# Designing a minibinder against a Desulfolutivibrio response regulator

The starting design is an 86-residue minibinder that lays two helices and the loop between them against a response regulator transcription factor from Desulfolutivibrio.

Target sequence, possibly one domain of the protein: MLIVDSDPLALAYHTHILSRHFCVATAQNAAEALNRLRQNGPFSVVVSDLFLPSPDGRSFLSKVRRLCPDIVHIVLADNPTPETIMNVINNNTIFGFFCKSAPPTKVIRKIRAALELHRQQTSLPLPYTRDVLSQEERSFLNELACSRPC

Starting design: SAANANLKKAIAFIKAKAGIEFDDPIILSLLVPALKKAGVDASKVPGAIEISAKELLKLVFEGEWENYEFYYDIKTGKLYRRRKPQ

The binder's first helix rests Phe13 and Lys17 on a target helix carrying Met86, Ile89 and Asn90. Its loop, from Ile20 to Asp23, pairs backbone to backbone with target Phe95 and Phe97 and forms salt bridges to Lys106 and Lys110. Its second helix covers a largely nonpolar patch that includes target Pro80, Pro82 and Ile85.

All structures here are computed, and calculation rather than measurement decides whether a mutation strengthens, weakens or maintains binding. Each candidate is made from the working design, the best so far, and compared with it. Mutated residues always belong to the binder, and the residues they touch to the target.

## Candidate 1

What happens with threonine in place of Phe13 and leucine in place of Asp23? Phe13 packs on target Met86 and Ile89. Asp23 hydrogen-bonds to the backbone of Phe97 and Cys99, touches Phe98 and pairs with Lys106.

Predicted affinity is far lower, and no reliable pose emerges. Threonine offers less nonpolar surface and leucine cannot form a salt bridge, so either could be responsible.

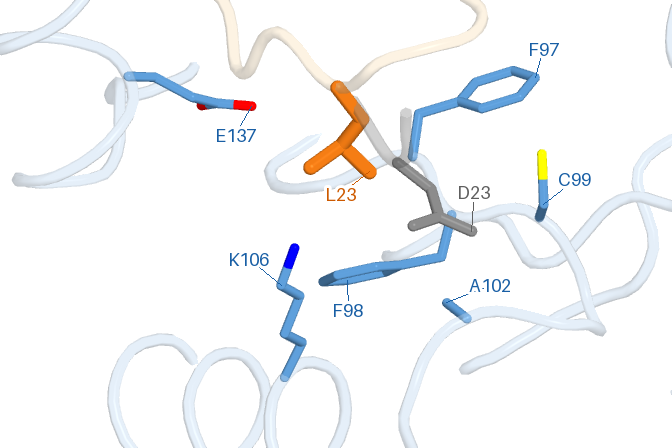
Leucine in place of Asp23 near target Phe97, Cys99 and Lys106, with the old side chain gray, the new one orange and target residues blue. The close-ups each come from a single predicted structure, whose polar contacts are dashed; some don't hold up in repeat predictions, and the text doesn't count them.

## Candidate 2

How does the design respond to glutamine in place of Glu21 and aspartate in place of Glu62? Glu21 pairs with the backbone of target Phe95 and Phe97, touches Phe98 and forms a salt bridge with Lys110. Glu62 has no steady contact.

The calculation disfavors the pair, and the placement is uncertain. Losing the charge opposite Lys110 is the likelier cause.

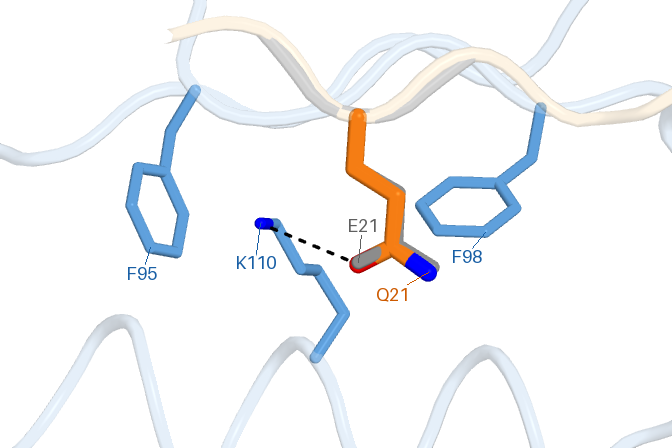
Glutamine in place of Glu21, with target Phe95, Phe98 and Lys110.

## Candidate 3

What follows from leucine in place of Phe22 and tyrosine in place of Phe61? Phe22 packs on target Ile89 and Phe97, while Phe61 makes no lasting contact.

Predicted affinity is about the same, so the working design stays. Leu22 keeps both partners, suggesting that this site needs no aromatic ring. Tyr61 remains unengaged, while Phe13 gains Asn90 and Ile26 gains Ile85.

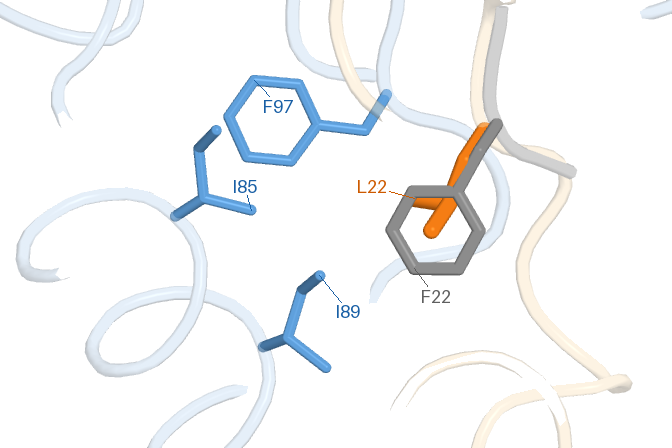
Leucine in place of Phe22, with target Ile85, Ile89 and Phe97.

## Candidate 4

What about alanine in place of Lys17, threonine in place of Ile26 and lysine in place of Phe61? Lys17 touches target Ile89 and hydrogen-bonds to Asn90. Ile26 sits among Pro80, Phe97, Phe98 and Cys99, and Phe61 has no steady partner.

The modelled interaction gets much weaker, with no dependable pose. Threonine probably suits the nonpolar pocket poorly, though the other mutations may contribute.

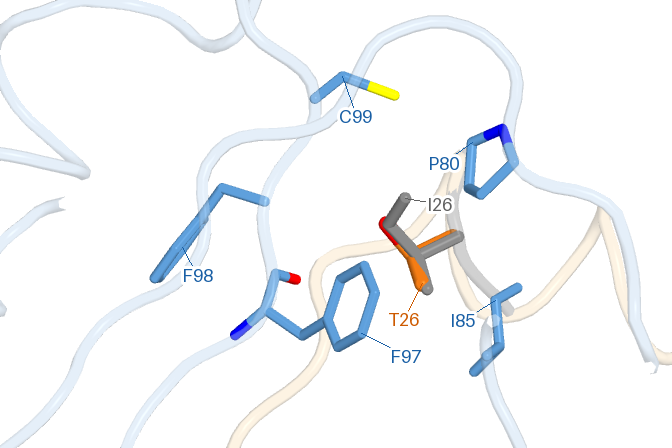
Threonine in place of Ile26, overlaid on the earlier pose with target Pro80, Ile85 and Phe97.

## Candidate 5

What comes of leucine in place of Ala18, histidine in place of Glu62 and methionine in place of Glu64? None of the original residues touches the target consistently.

Predicted affinity is lower, and the binder cannot be placed confidently. The contacts do not explain this result.

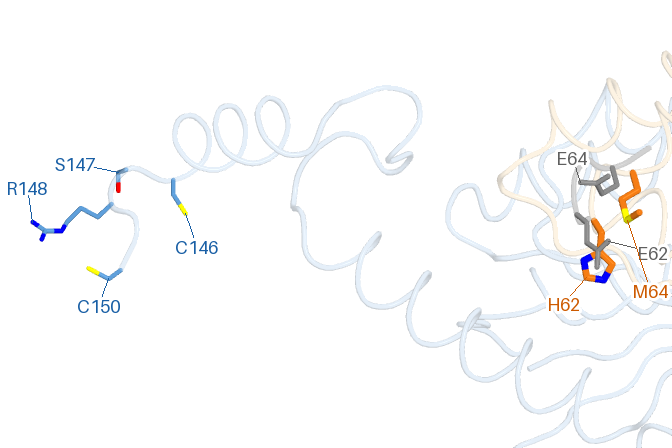
Histidine in place of Glu62 and methionine in place of Glu64, with target Cys146, Arg148 and Cys150.

## Candidate 6

How do valine in place of Ile20 and glutamate in place of Gly63 fare? Ile20 packs on target Ile89, Ile94 and Gly96. Gly63 has no regular contact.

The calculation favors this candidate, which becomes the working design. Val20 keeps all three partners, Glu63 gains none, and Ile26 now reaches Ile85. The binder may settle more snugly, but neither mutation can be credited alone.

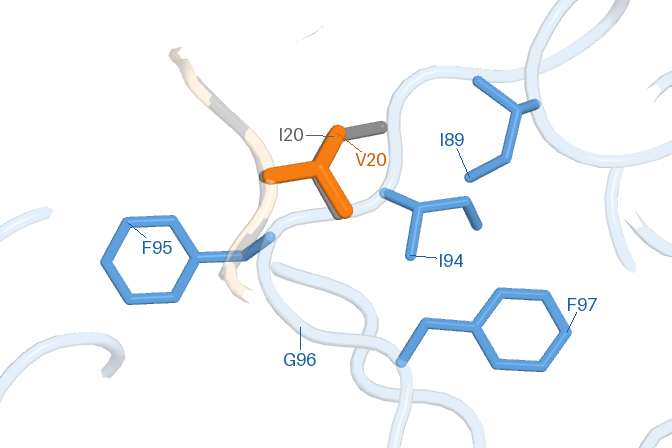
Valine in place of Ile20, with target Ile89, Ile94 and Gly96.

## Candidate 7

What is the effect of isoleucine in place of Val20, glutamine in place of Pro25 and isoleucine in place of Ser29? Val20 touches target Ile89, Ile94 and Gly96, and Pro25 touches Cys99. Ser29 only grazes Pro80, Pro82 and Ile85.

The modelled interaction gets weaker, and the mutations are dropped. Ile29 packs on all three neighbours, Gln25 adds a hydrogen bond to Ser101, and Leu30 gains Met86. However, Ile20 misses Ile94 and Asp23 loses its salt bridge to Lys106, which may outweigh those gains.

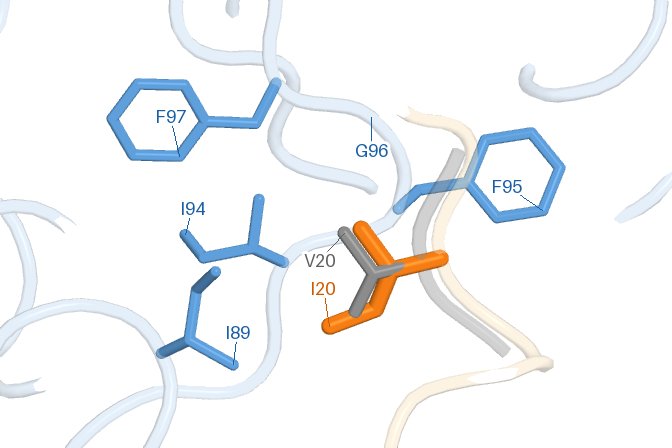
Isoleucine in place of Val20, with target Ile89, Ile94 and Gly96.

## Candidate 8

What if tyrosine in place of Phe13 joins isoleucine in place of both Val20 and Ser29? Phe13 rests on target Met86 and Ile89, Val20 on Ile89, Ile94 and Gly96, and Ser29 brushes the patch around Pro82.

The calculation strongly disfavors the combination and finds no trustworthy pose. All three side chains grow, so crowding is conceivable, but no single cause can be identified.

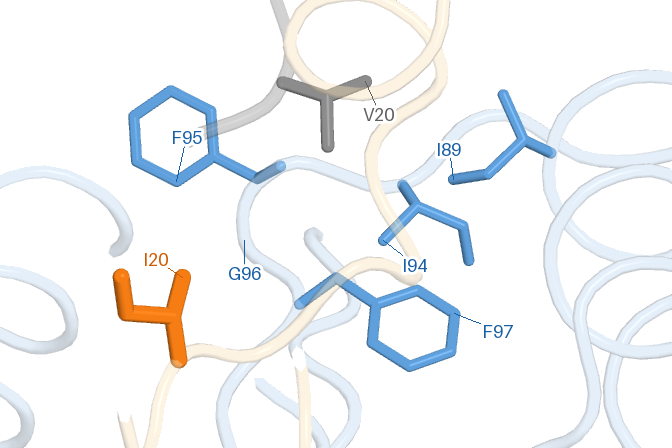
Isoleucine in place of Val20, overlaid on the earlier pose with target Ile89, Ile94 and Gly96.

## Candidate 9

What do aspartate in place of Glu21 and valine in place of Leu30 do? Besides its backbone pairing, Glu21 forms salt bridges with target Arg109 and Lys110 in the working design. Leu30 packs on Pro82 and Ile85.

Predicted affinity is much lower, and the pose is unresolved. Both mutations preserve chemistry while shortening the side chain, so lost reach is a reasonable inference.

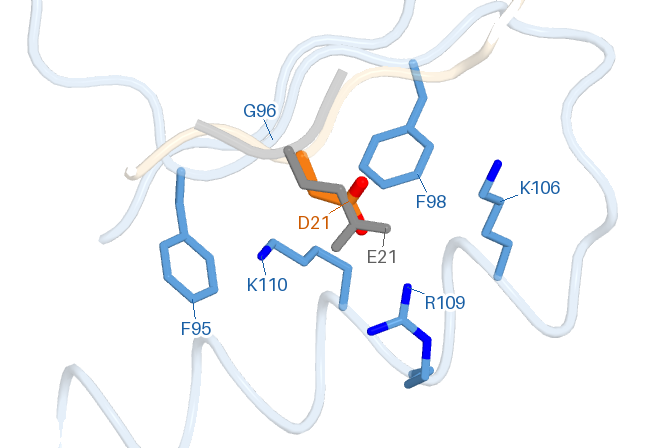
Aspartate in place of Glu21, overlaid on the earlier pose with target Arg109 and Lys110.

## Candidate 10

Where do proline in place of Lys17 and glutamine in place of Leu30 lead? Lys17 contacts target Ile89 and Asn90, while Leu30 covers Pro82 and Ile85.

The modelled interaction is far weaker, with no convincing placement. Proline may disrupt the first helix, and glutamine would bring a polar amide to a nonpolar surface.

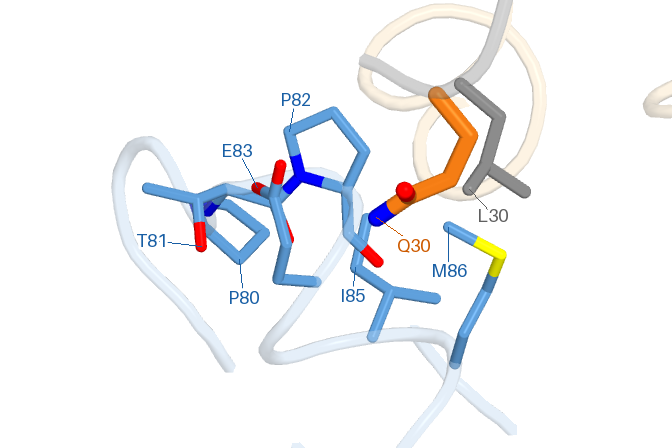
Glutamine in place of Leu30, overlaid on the earlier pose with target Pro82, Ile85 and Met86.

## Candidate 11

What results from alanine in place of Val20, tryptophan in place of Phe22 and phenylalanine in place of Pro33? Val20 and Phe22 share target Ile89, with Val20 also on Ile94 and Gly96 and Phe22 on Phe97. Pro33 touches Pro82.

This set is heavily disfavored by the calculation and yields no reliable pose. Alanine may leave a gap, while either new ring could crowd the interface.

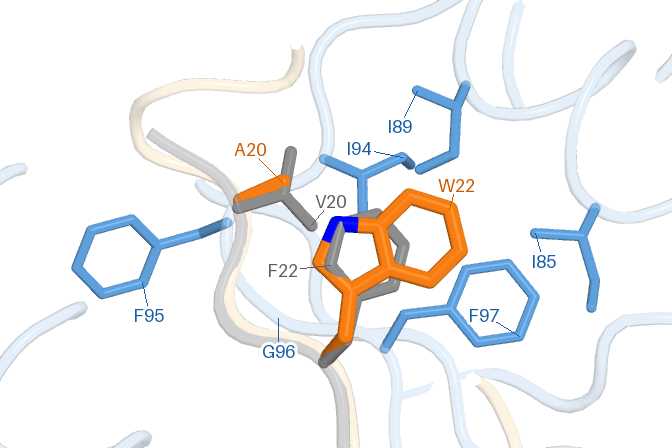
Alanine in place of Val20 and tryptophan in place of Phe22, overlaid on the earlier pose with target Ile89, Ile94 and Phe97.

## Candidate 12

How about tyrosine in place of Phe22, glutamate in place of Asp23 and threonine in place of Ser29? Phe22 packs on target Ile89 and Phe97, Asp23 holds the Phe97–Cys99 strand and Lys106, and Ser29 skims Pro80, Pro82 and Ile85.

Predicted affinity is far lower. Thr29 packs on Pro82 and Ile85, but Tyr22 loses Phe97. Glu23 keeps the strand bonds and reaches Ala102, yet lacks the salt bridge. Val20 also loses Gly96, and Lys17 its bond to Asn90. The larger loop residues probably disturb a close fit.

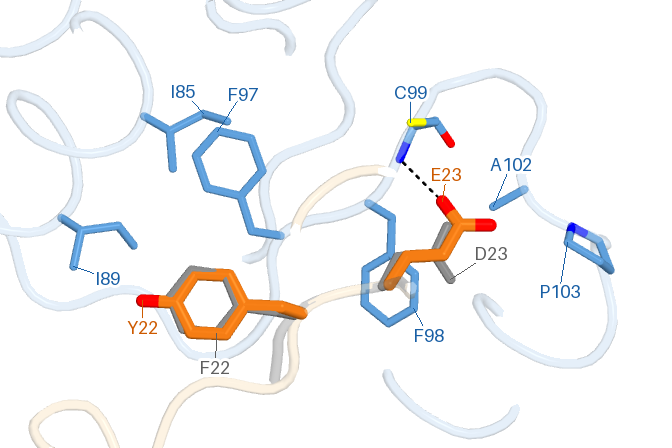
Glutamate in place of Asp23 and tyrosine in place of Phe22, with the old binder overlaid on the new pose beside target Ile89, Phe97 and Ala102.

## Candidate 13

What happens with tyrosine in place of Phe13, leucine in place of Phe22 and asparagine in place of Pro33? Phe13 touches target Met86 and Ile89, Phe22 touches Ile89 and Phe97, and Pro33 touches Pro82.

The modelled interaction gets stronger, and all three mutations enter the working design. Tyr13 keeps Met86, leaves Ile89 and takes over from Lys17 in hydrogen-bonding to Asn90. Leu22 and Asn33 retain their predecessors' partners. Leu30 gains Met86, while Val20 loses Ile89 and Ile26 loses Phe98. The new hydrogen bond may help, as may removing a helical proline. Since Tyr13 also appears in candidate 8, any benefit seems to depend on its neighbours.

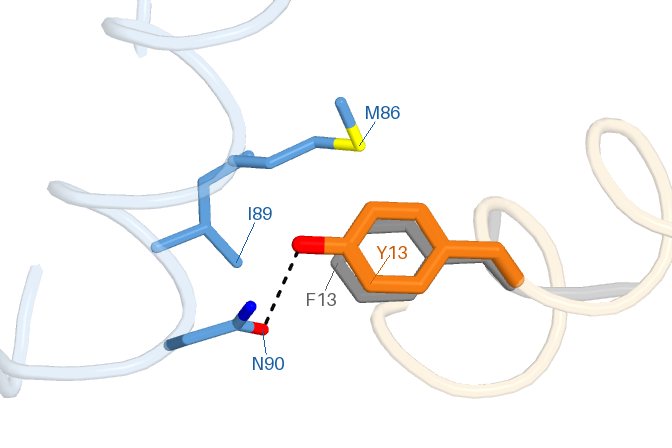
Tyrosine in place of Phe13, with the old binder overlaid on the new pose beside target Met86, Ile89 and Asn90.

## Candidate 14

How does this design take tyrosine in place of Leu22, glutamate in place of Asp23 and tyrosine in place of Phe61? Leu22 packs on target Ile89 and Phe97, Asp23 lies along Phe97 to Cys99, and Phe61 has no steady contact.

The calculation disfavors it by a wide margin, leaving the pose uncertain. Tyr61 is tolerated in candidate 3, so suspicion falls on the loop pair shared with candidate 12, though not on either member separately.

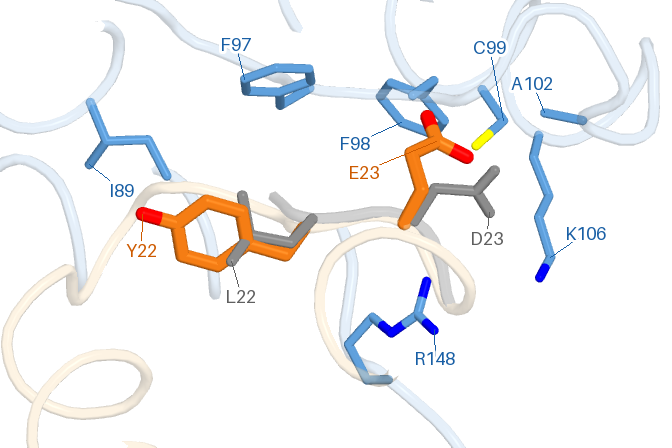
Glutamate in place of Asp23 and tyrosine in place of Leu22, overlaid on the earlier pose with target Ile89, Phe97 and Lys106.

## Candidate 15

What do isoleucine in place of Val20, glutamine in place of Pro25 and isoleucine in place of Ser29 do in the present working design? Val20 now touches target Ile94 and Gly96, Pro25 touches Cys99, and Ser29 lightly meets Pro80, Thr81, Pro82 and Ile85.

Predicted affinity is higher, and this becomes the working design. Ile20 recovers Ile89 while keeping both other partners, Gln25 stays on Cys99, Ile29 packs on Pro80, Pro82 and Ile85, and Ile26 regains Phe98. These are the mutations of candidate 7, so the intervening changes at positions 13, 22 and 33 evidently matter. Perhaps the smaller Leu22 leaves room for Ile20.

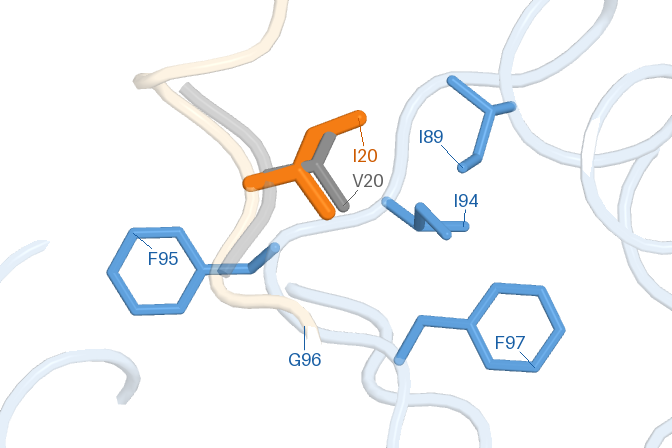
Isoleucine in place of Val20, with target Ile89, Ile94 and Gly96.

## Candidate 16

What follows from serine in place of Asp24 and tyrosine in place of Ile26? Asp24 now supplies the salt bridge to target Lys106, and Ile26 sits among Pro80, Ile85, Phe97, Phe98 and Cys99.

The modelled interaction gets far weaker, and no pose is secure. Serine removes the charge, and tyrosine may be too bulky and polar for the pocket.

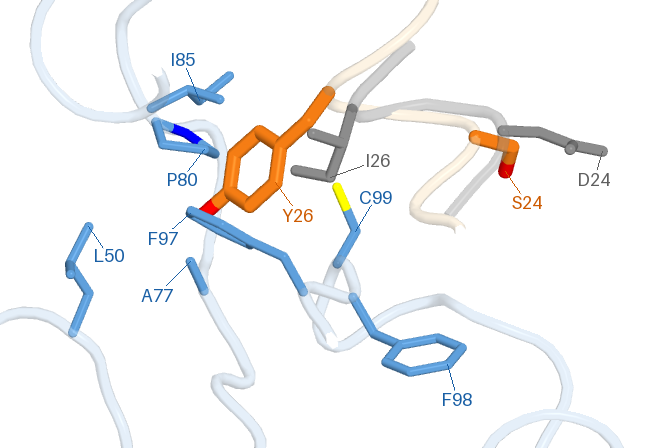
Tyrosine in place of Ile26 and serine in place of Asp24, overlaid on the earlier pose with target Pro80, Ile85 and Phe97.

## Candidate 17

How do phenylalanine in place of Ile20 and glutamate in place of Asn33 compare? Ile20 packs on target Ile89, Ile94 and Gly96, and Asn33 on Pro82.

The pair is disfavored by the calculation. Glu33 keeps Pro82, but Phe20 retains only Ile89. Although Asp23 regains Lys106, it loses its bond to Cys99, and Glu21 loses Phe98 and its backbone bond to Phe95. The ring probably pries the loop away from the strand.

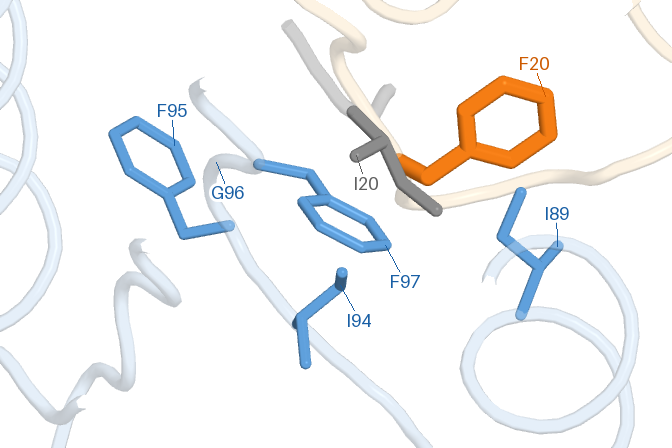
Phenylalanine in place of Ile20, with target Ile89, Ile94 and Phe95.

## Candidate 18

What comes of glutamine in place of Glu21, leucine in place of Ile29 and methionine in place of Asn33? Glu21 pairs with the target backbone and Lys110, Ile29 covers Pro80, Pro82 and Ile85, and Asn33 touches Pro82.

Predicted affinity is much lower. Gln21 keeps the backbone bonds but trades the salt bridge for a hydrogen bond. Met33 adds Met86, whereas Leu29 loses Pro82, Leu22 loses Phe97 and Ile26 loses Pro80. As in candidate 2, the missing charge is suspect, here alongside looser packing.

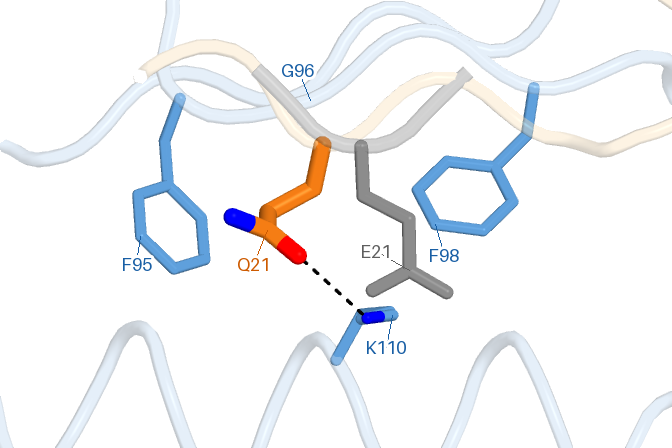
Glutamine in place of Glu21, with target Phe95, Phe98 and Lys110.

## Candidate 19

What is the effect of valine in place of Ile20, phenylalanine in place of Ile26 and methionine in place of Leu30? Ile20 touches target Ile89, Ile94 and Gly96, Ile26 occupies the pocket by Phe97, and Leu30 rests on Ile85 and Met86.

The modelled interaction is much weaker. Phe26 keeps the pocket contacts and reaches Ala77, but Val20 loses Ile89, Met30 loses Met86 and Ile29 loses Pro80. Tyr13 shifts its packing from Asn90 to Ile89. The ring may wedge the second helix outward, although it is not tested alone.

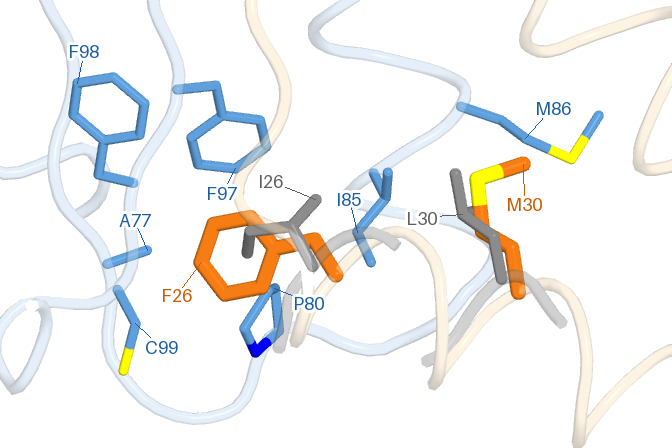
Phenylalanine in place of Ile26 and methionine in place of Leu30, with target Ala77, Ile85, Met86 and Phe97.

## What this target asks of a binder

Candidate 15 is the best overall, with a confidently modelled interface and a predicted affinity far above the starting design's. It carries Tyr13, Leu22, Gln25, Ile29, Asn33 and Glu63, with position 20 back to isoleucine.

Final design: SAANANLKKAIAYIKAKAGIELDDQIILILLVNALKKAGVDASKVPGAIEISAKELLKLVFEEEWENYEFYYDIKTGKLYRRRKPQ

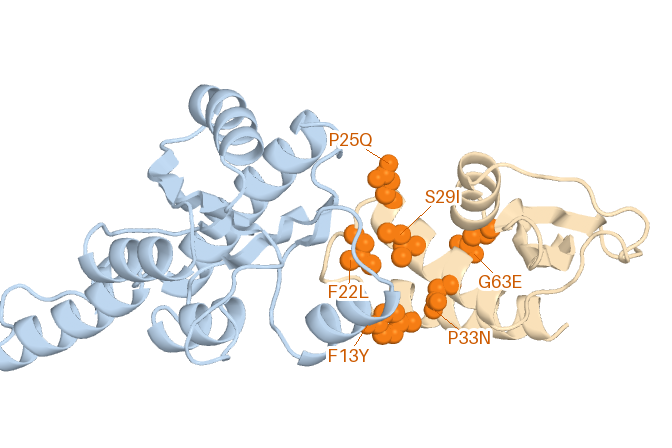
The whole final complex, with the target pale blue, the binder pale orange and side chains that differ from the start as orange spheres.

The predictions favor a binder loop lying closely along target Phe95 to Cys99, with Glu21 and Asp23 making backbone bonds. They favor acidic side chains facing the target's lysines: glutamate at 21 for Lys110, and aspartate at 23 or 24 for Lys106.

Medium-sized aliphatic residues suit the nonpolar surface: isoleucine at binder positions 20, 26 and 29, and leucine at 22 and 30. On the first helix, Tyr13 and Lys17 cover target Met86, Ile89 and Asn90. These preferences depend on context, since the same mutations can be disfavored in one design and favored in another.

The predictions argue against rings at 20 or 26, rings larger than phenylalanine at 22, polar residues at 26 or 30, proline at 17, a shorter or neutral residue at 21, and replacing Asp23. Every candidate changes several residues at once, so each of these preferences remains an inference.